User: A helical aspartate on this target has three consecutive residues of the starting nanobody gathered around it. The target sequence comes from a putative mitogen-activated protein kinase kinase kinase 7-like protein of Sycon ciliatum.

Target: MTRGVGTLRWKSPESVRGEHYNEKADIYSYGVVLWEIFTRQTPYGHLKRETDVEKAIENGHQLPIPPAMPYDYRHLVEACLRPKAANRPCFSDILHDLEVQQVNA

Starting nanobody: QVQLVESGGGLVQAGDSLRLSCAASGRSFSTYSMGWFRQALGKEREFVAVIEWGEVSTYYTDSVKGRFTISRDNAKNTVYLQMNSLKPEDTAVYYCARLMLFGRPNRRSEKNYSYWGQGTQVTVSS

Modelled complex:
């Protein structure tokens, strides 16, 4: 397997641009994994060339969220995939809101 | 932990304006949609306004539409409620609240907010 083929489609926009990596880049990748688990599709699967995938991620093209995705799951995925790292939650935020949701449900 | 602290309440005359502020502590302020609720004496707490995390979309209860404006300053970790043309029926304790990342899409339901301020009193005399 060539370097990057198995990971490119899960990289945050800032990671693809070669910018500073932090927890928020991992949050983005987590969001892509959640999307993949639900949809059972390859992220950006319609794009065959790696350069096309890189451009889509760099330009902030969002993975399509299917209408069947449950609201809680969808909102988590959407928050994780926000183009700007600063707008993504951290893992502690995700855990807190999950705990509050379980109490209120 | 996140703390929300409202300020700017007071006693004013009908027709006056007030600006409420809500200072948020902690990280990730820009991640969250923020709302204002109010509770008049003897009444249930009700939705007033919400501003989404991206600052693009705002929503208001019908009775304040056109008079109140919600805004935010992510650099200062603050959300504002500009209240113009105040009426005696606007008298209430006003609460700032933070919308959860998950939950139902009903931004008007207080059950979808995970942190609340202590409130600030607004009293509008006739």
């Amino acid at each position: 397997m060539t370097r990057g083929v198995g990971t490119l489609r899960w990289k945050s926009p800032e990671s693809v641009r070669g910018e500073h990596y932090n927890e928020k880049a991992d949050i983005y990748s987590y969001g892509v994994v959640l999307w993949e688990i639900f949809t059972r599709q390859t992220p950006y699967g319609h794009l065959k060339r790696e350069t096309d995938v890189e451009k889509a991620i760099e330009n902030g093209h969002q993975l399509p969220i299917p209408p069947a995705m449950p609201y809680d799951y969808r909102h988590l995925v959407e928050a994780c995939l926000r183009p700007k790292a600063a707008n993504r939650p951290c893992f502690s935020d995700i855990l807190h809101d999950l705990e509050v949701q379980q109490v209120n449900a | 932990q996140v703390q929300l602290v409202e300020s700017g309440g007071g006693l004013v005359q009908a027709g006056d304006s007030l600006r409420l502020s809500c200072a948020a502590s902690g990280r990730s302020f820009s991640t969250y949609s923020m709302g204002w609720f109010r509770q008049a004496l003897g009444k249930e707490r009700e939705f007033v306004a919400v501003i989404e995390w991206g600052e693009v979309s705002t929503y208001y209860t019908d009775s304040v539409k056109g008079r109140f404006t919600i805004s935010r300053d992510n650099a200062k970790n603050t959300v504002y409620l500009q209240m113009n043309s105040l009426k005696p029926e606007d008298t209430a304790v006003y609460y700032c609240a933070r919308l959860m990342l998950f939950g139902r899409p009903n931004r008007r339901s207080e059950k979808n907010y995970s942190y609340w301020g202590q409130g600030t009193q607004v009293t509008v005399s006739s």

How do they meet?

Expert: That aspartate is target D97, and binder M100, L101 and F102 in CDR3 rest against it. CDR1 and CDR2 cover the target's stretch from R82 to D93. Numbering is sequential along each chain and follows no antibody scheme. Nothing here is measured: the structures and all effects on binding are a model's predictions. Each step changes the parent sequence, meaning the best design so far.

User: What do R98H and G103N do in CDR3?

Expert: Computed binding stays about level. Binder position 98 has no steady target contact before or after. N103 keeps glycine's backbone hydrogen bond to target H75 and adds one from its side chain, but loses the bond to target D72, possibly an even trade. Neither change is kept.

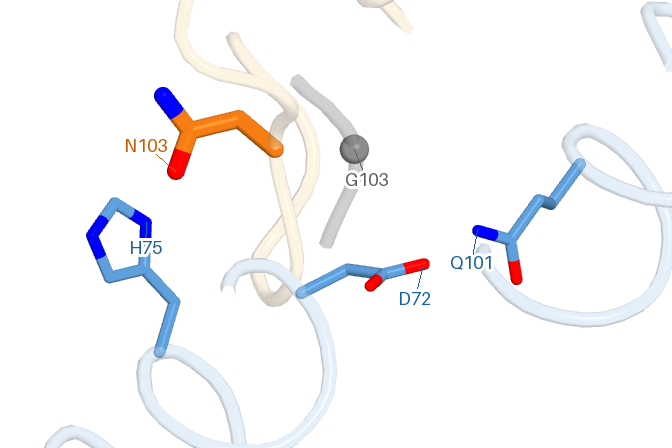
Binder G103N beside target D72, H75 and Q101, with the old side chain gray, the new one orange and target residues blue. In every panel, a dashed line is a polar contact in that particular model; the text counts only contacts that most of the models share.

User: And F102W?

Expert: The modelled interaction is essentially unchanged, so F102 stays. Tryptophan touches the same target residues, L76, D97, L98 and Q101, and also reaches D72. This partly hydrophobic patch seems to accept a larger ring without rewarding it.

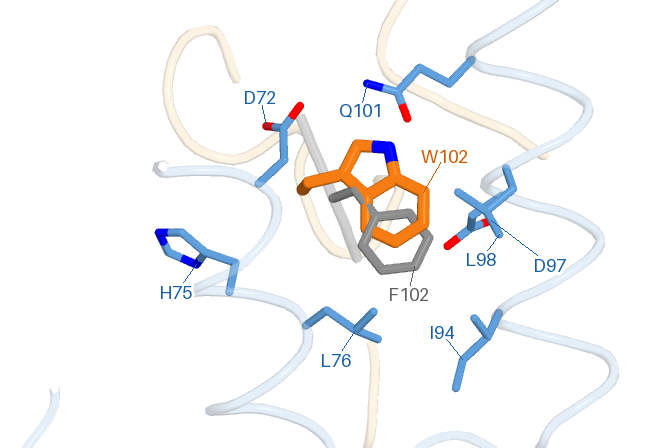
Binder F102W among target residues including D72, L76, L98 and Q101.

User: What about S30Y in CDR1 with P105G in CDR3?

Expert: Predicted binding is about the same. Tyrosine replaces serine's hydrogen bonds to target N87 and the A86 backbone with packing against N87, while glycine gives up most of proline's contact with target Y71. New hydrogen bonds from binder S114 to target H96 and D97 may compensate. The parent sequence stands.

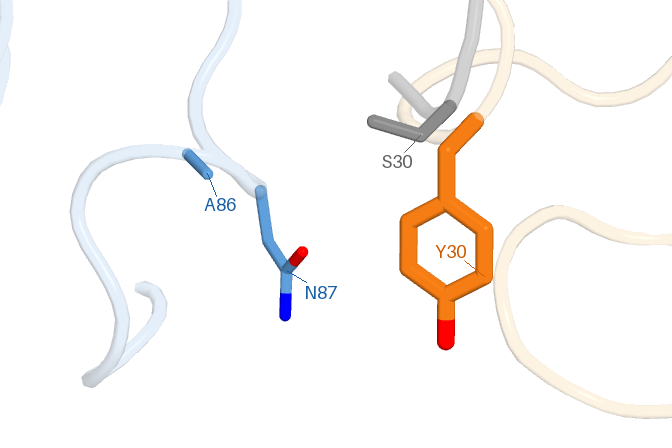
Binder S30Y next to target A86 and N87.

User: How does Y115W, at the end of CDR3, fare?

Expert: It is predicted to leave the complex about as stable, and is not carried forward. Both rings lie against target H96 and hydrogen-bond to it, so tryptophan appears to do the same job.

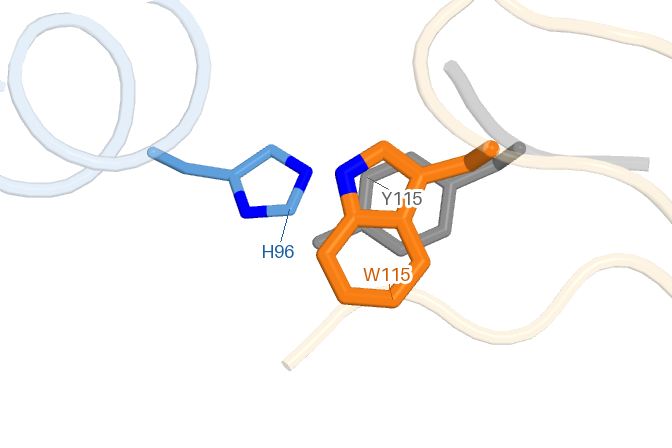
Binder Y115W beside target H96.

User: And Y115I together with R104T?

Expert: Computed binding hardly moves. Isoleucine still leans on target H96 without the hydrogen bond, which suggests that bond is dispensable. Binder position 104 only grazes the target, at D72 as arginine and at Y71 as threonine. Both changes are set aside.

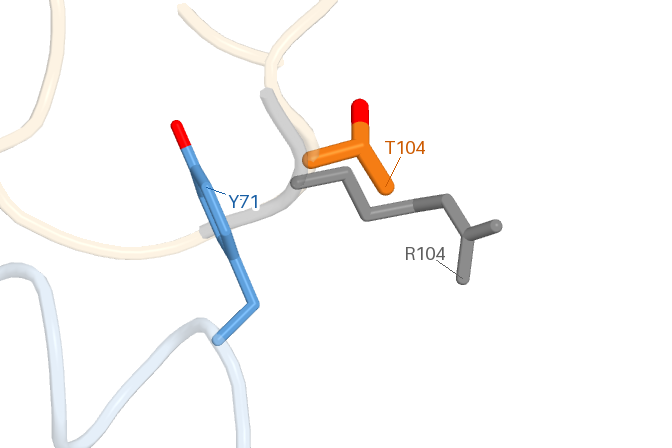
Binder R104T near target Y71.

User: What happens with R27K, S28R, F102D and S114T?

Expert: They are predicted to destabilize the complex greatly, and none is kept. The variant cannot be placed reliably, so its contacts are unknown. In the parent sequence, binder R27 and S28 only brush the target, and S114 rests on target V100. F102D would put a negative charge beside target L76, L98 and the acidic D97, a plausible cause that this step does not isolate.

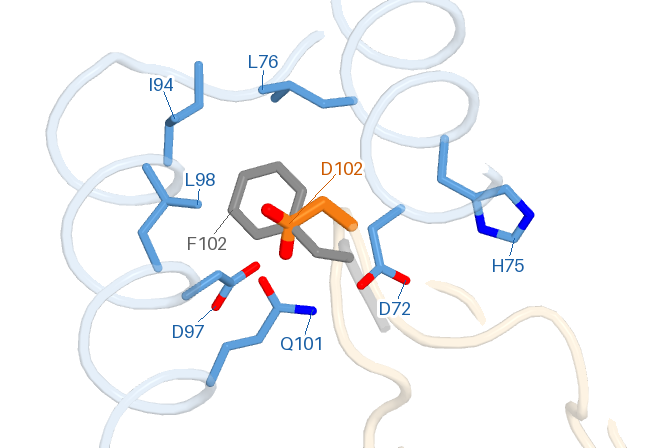
Binder F102D with target residues including L76, I94, D97 and L98.

User: What about F102I alone?

Expert: The modelled interaction gets stronger. Isoleucine meets the same four target residues as phenylalanine, and the gains appear next door. Binder L101 and G103 form backbone-to-backbone hydrogen bonds with target L76 and D72 respectively, and L101 trades packing on target D97 for A79. A smaller hydrophobic side chain may let the loop settle closer. F102I enters the parent sequence.

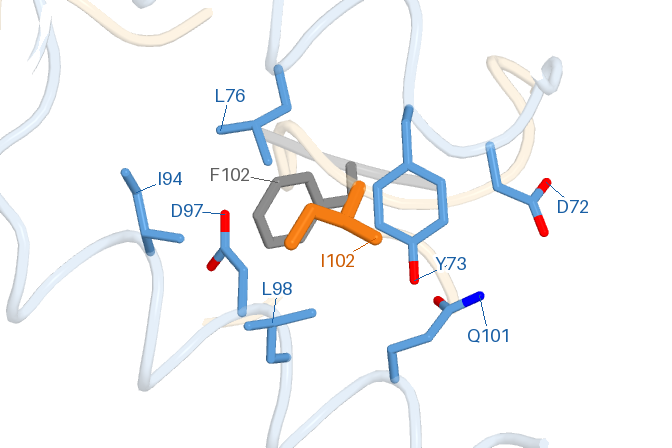
Binder F102I among target residues including D72, Y73, L76 and L98.

User: How about Y32K, L101M, R104Y and S114H?

Expert: Computed binding goes down sharply, with no dependable structure of the complex. In the parent sequence, binder Y32 lies on target D93, L101 fits against target L76, A79 and P89, and S114 hydrogen-bonds to target H96 and D97. Binder R104 is peripheral. Disturbing three contact points may be too much, though no single change can be blamed. All four are dropped.

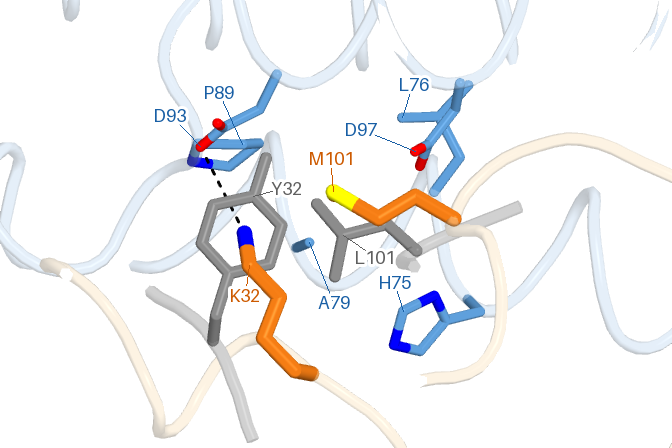
Binder L101M and Y32K with target residues including L76, A79, P89 and D93.

User: What do W53V in CDR2 and K111T in CDR3 do?

Expert: The pair is predicted to weaken binding and is not kept. Tryptophan's broad ring covers target R82 and N87, whereas valine scarcely reaches R82, and CDR1 loses two hydrogen bonds. Binder position 111 retains its backbone bond to target N104, so the missing ring is the likelier cause.

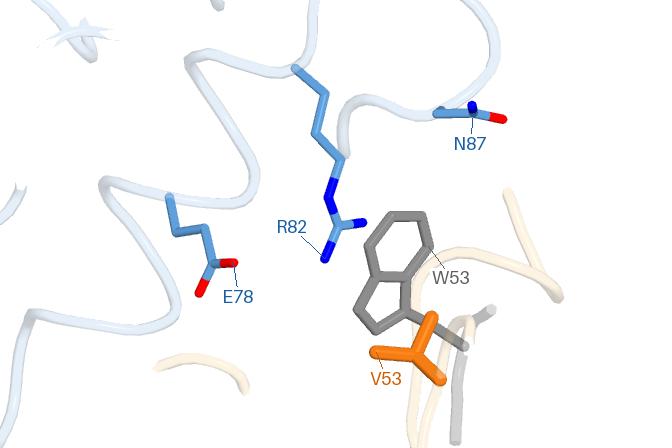
Binder W53V near target E78, R82 and N87.

User: And S30P, Y32R, I102L and Y115E?

Expert: The modelled interaction gets much weaker, and the parent sequence stays. With no trustworthy pose, only the old contacts offer clues. Proline cannot make serine's side-chain hydrogen bonds to target A86 and N87, charged residues replace the rings on target D93 and H96, and leucine alters the shape facing target L76 and L98. Their shares cannot be separated.

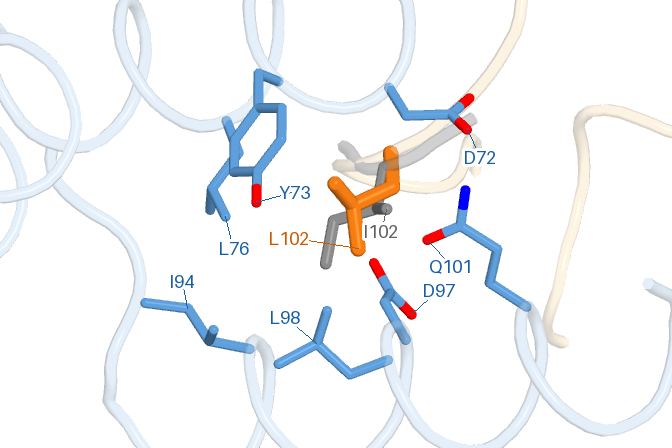
Binder I102L among target residues including L76, D97, L98 and Q101.

User: What if Y32R is paired with S30F?

Expert: Computed binding again falls steeply, so neither is adopted. The binder's placement is uncertain, but phenylalanine lacks the hydroxyl that bonds to target A86 and N87, and arginine removes the ring on target D93. A positive charge might seem suited to that aspartate, yet every variant with one at binder position 32 fares badly, always alongside other changes.

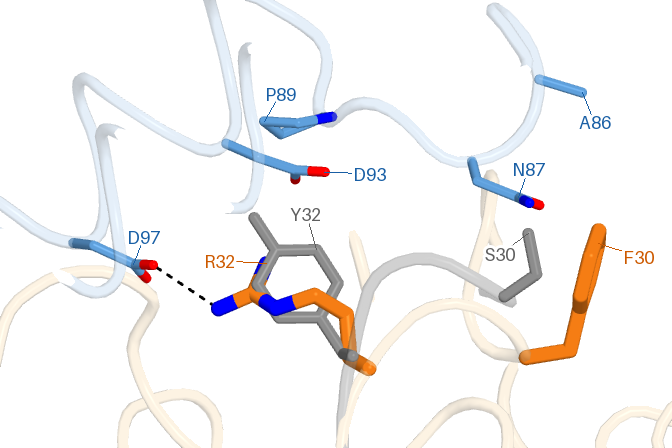
Binder Y32R and S30F with target A86, N87, P89, D93 and D97.

User: What about T31N with R104D?

Expert: Together they are predicted to stabilize the complex, and both join the parent sequence. Binder N31 keeps hydrogen bonds to target R82 and R88 but packs less widely than threonine, while D104 settles against target Y71, which arginine only skims. Binder S30 loses its hydrogen bonds, R27 gains a salt bridge to target D93, and binder R98, by now paired with D93, switches to target D97. The benefit may lie in this rearrangement, and neither change can claim it alone.

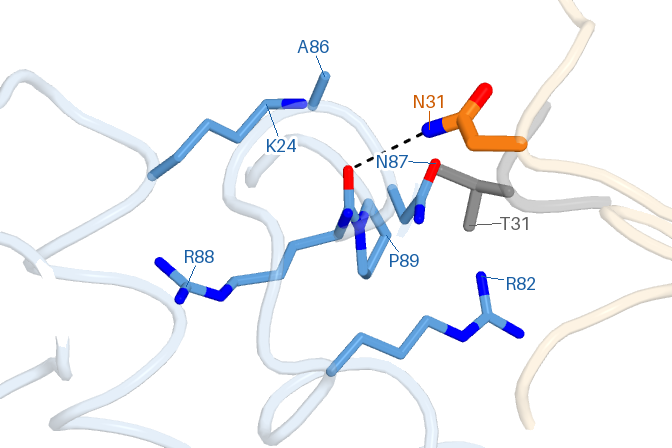
Binder T31N with target residues including R82, N87, R88 and P89.

User: And F29V in CDR1?

Expert: Predicted binding holds steady, and F29 stays. Neither side chain makes lasting contact with the target, and a new hydrogen bond from binder R27 to target S92 brings no evident benefit.

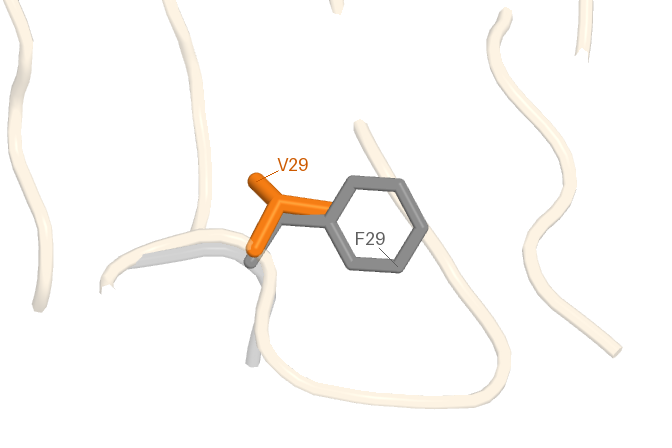
Binder F29V, with no target residue close enough to draw.

User: What does R98F do?

Expert: It is predicted to weaken binding severely and is discarded. No reliable pose emerges, but phenylalanine cannot replace arginine's salt bridge to target D97. Histidine is tolerated in the first step, where R98 has no steady contact, so the cost may reflect the bridge formed since then, or a poor fit of the phenyl ring at the base of CDR3.

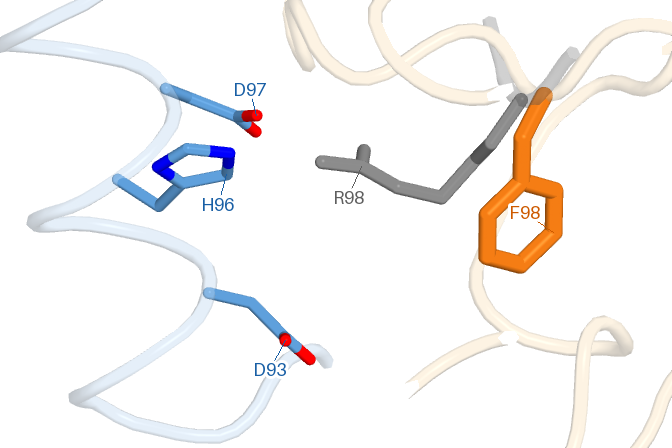
Binder R98F near target D93, H96 and D97.

User: How do R27N and Y32F fare?

Expert: Computed binding goes down. Asparagine loses the salt bridge to target D93. Phenylalanine still touches D93 but lacks tyrosine's hydrogen bond to it and its packing on target P89. Binder Y115 also lets go of D93, although R98 swings back to it. Fewer polar partners for that aspartate may explain the decline. The parent sequence is unchanged.

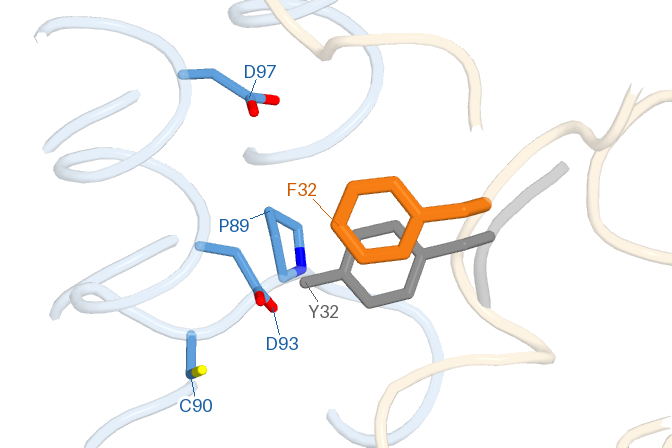
Binder Y32F beside target P89, C90, D93 and D97.

User: And R98N with M100E?

Expert: The modelled interaction gets far weaker, with no credible pose, and neither is kept. Asparagine removes the positive charge paired with target D97, while glutamate puts a negative one where methionine touches target D97 and V100. Repulsion at this acidic surface is a reasonable inference.

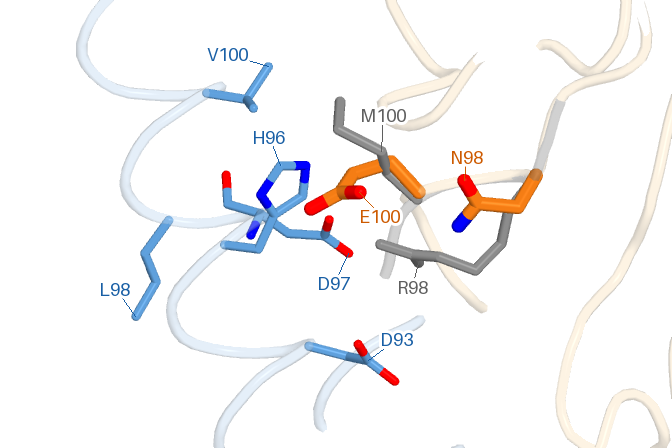
Binder M100E and R98N laid onto the parent sequence's pose, near target D93, H96, D97, L98 and V100.

User: What about N31A, Y32F, M100S and P105R?

Expert: This set is predicted to strengthen binding, and all four are carried forward. Binder A31 loses a hydrogen bond to target R88, but keeps its backbone bond to R82 and nestles against N87, R88 and P89. Binder F32 lies on target P89 and D93, while S100 gives up most of methionine's packing. Binder R105 adds a hydrogen bond to target Y71, despite the like charge of target R74 nearby. Target D93 exchanges binder R27, Y32 and Y115 for S28 and R98 as polar partners. Y32F thus appears in both a loss and a gain, and no change here earns separate credit.

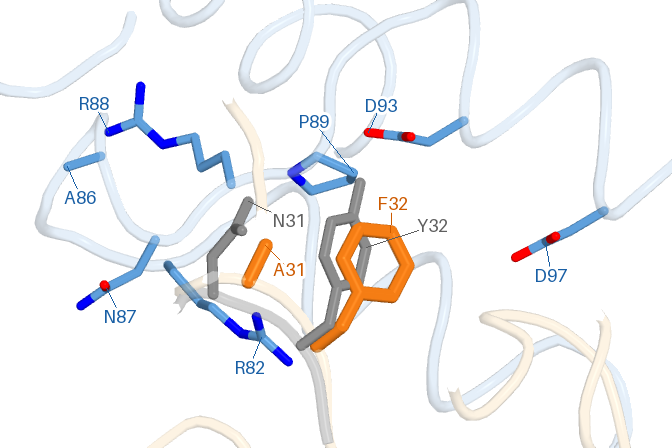
Binder N31A and Y32F with target residues including R82, N87, P89 and D93.

User: Which design is best overall?

Expert: The one from that step, whose computed binding is far above the start's. It carries T31A, Y32F, M100S, F102I, R104D and P105R.

Final nanobody: QVQLVESGGGLVQAGDSLRLSCAASGRSFSAFSMGWFRQALGKEREFVAVIEWGEVSTYYTDSVKGRFTISRDNAKNTVYLQMNSLKPEDTAVYYCARLSLIGDRNRRSEKNYSYWGQGTQVTVSS

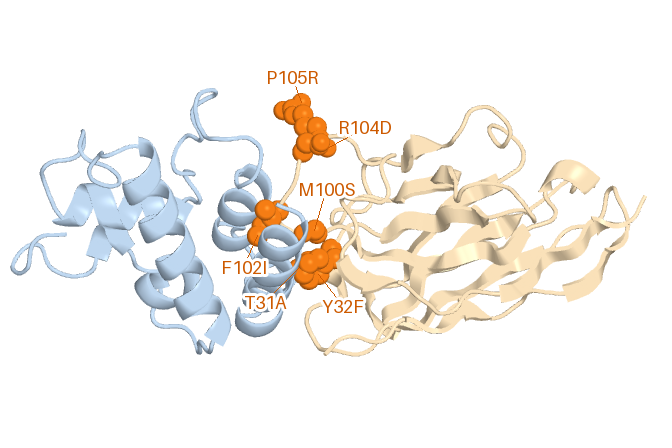
The whole final complex, with the target pale blue, the binder pale orange and side chains that differ from the start as orange spheres.

User: So what does this target want from a binder?

Expert: The predictions favor a hydrophobic CDR3 tip, with L101 and a compact I102 against target L76 and its neighbors, flanked by backbone hydrogen bonds to target L76 and D72. They favor arginine at binder position 98, within reach of target D93 and D97. Rings at binder positions 32 and 53 appear to suit target P89 and D93, and R82 and N87, respectively. Binder position 31 keeps its backbone bond with several side chains, and 115 accepts aromatic or aliphatic packing on target H96.

The clearest change to avoid is R98F. On less direct evidence, drawn from combined changes, the predictions also disfavor acidic residues at binder positions 100 and 102, a positive charge at 32 and a small side chain at 53.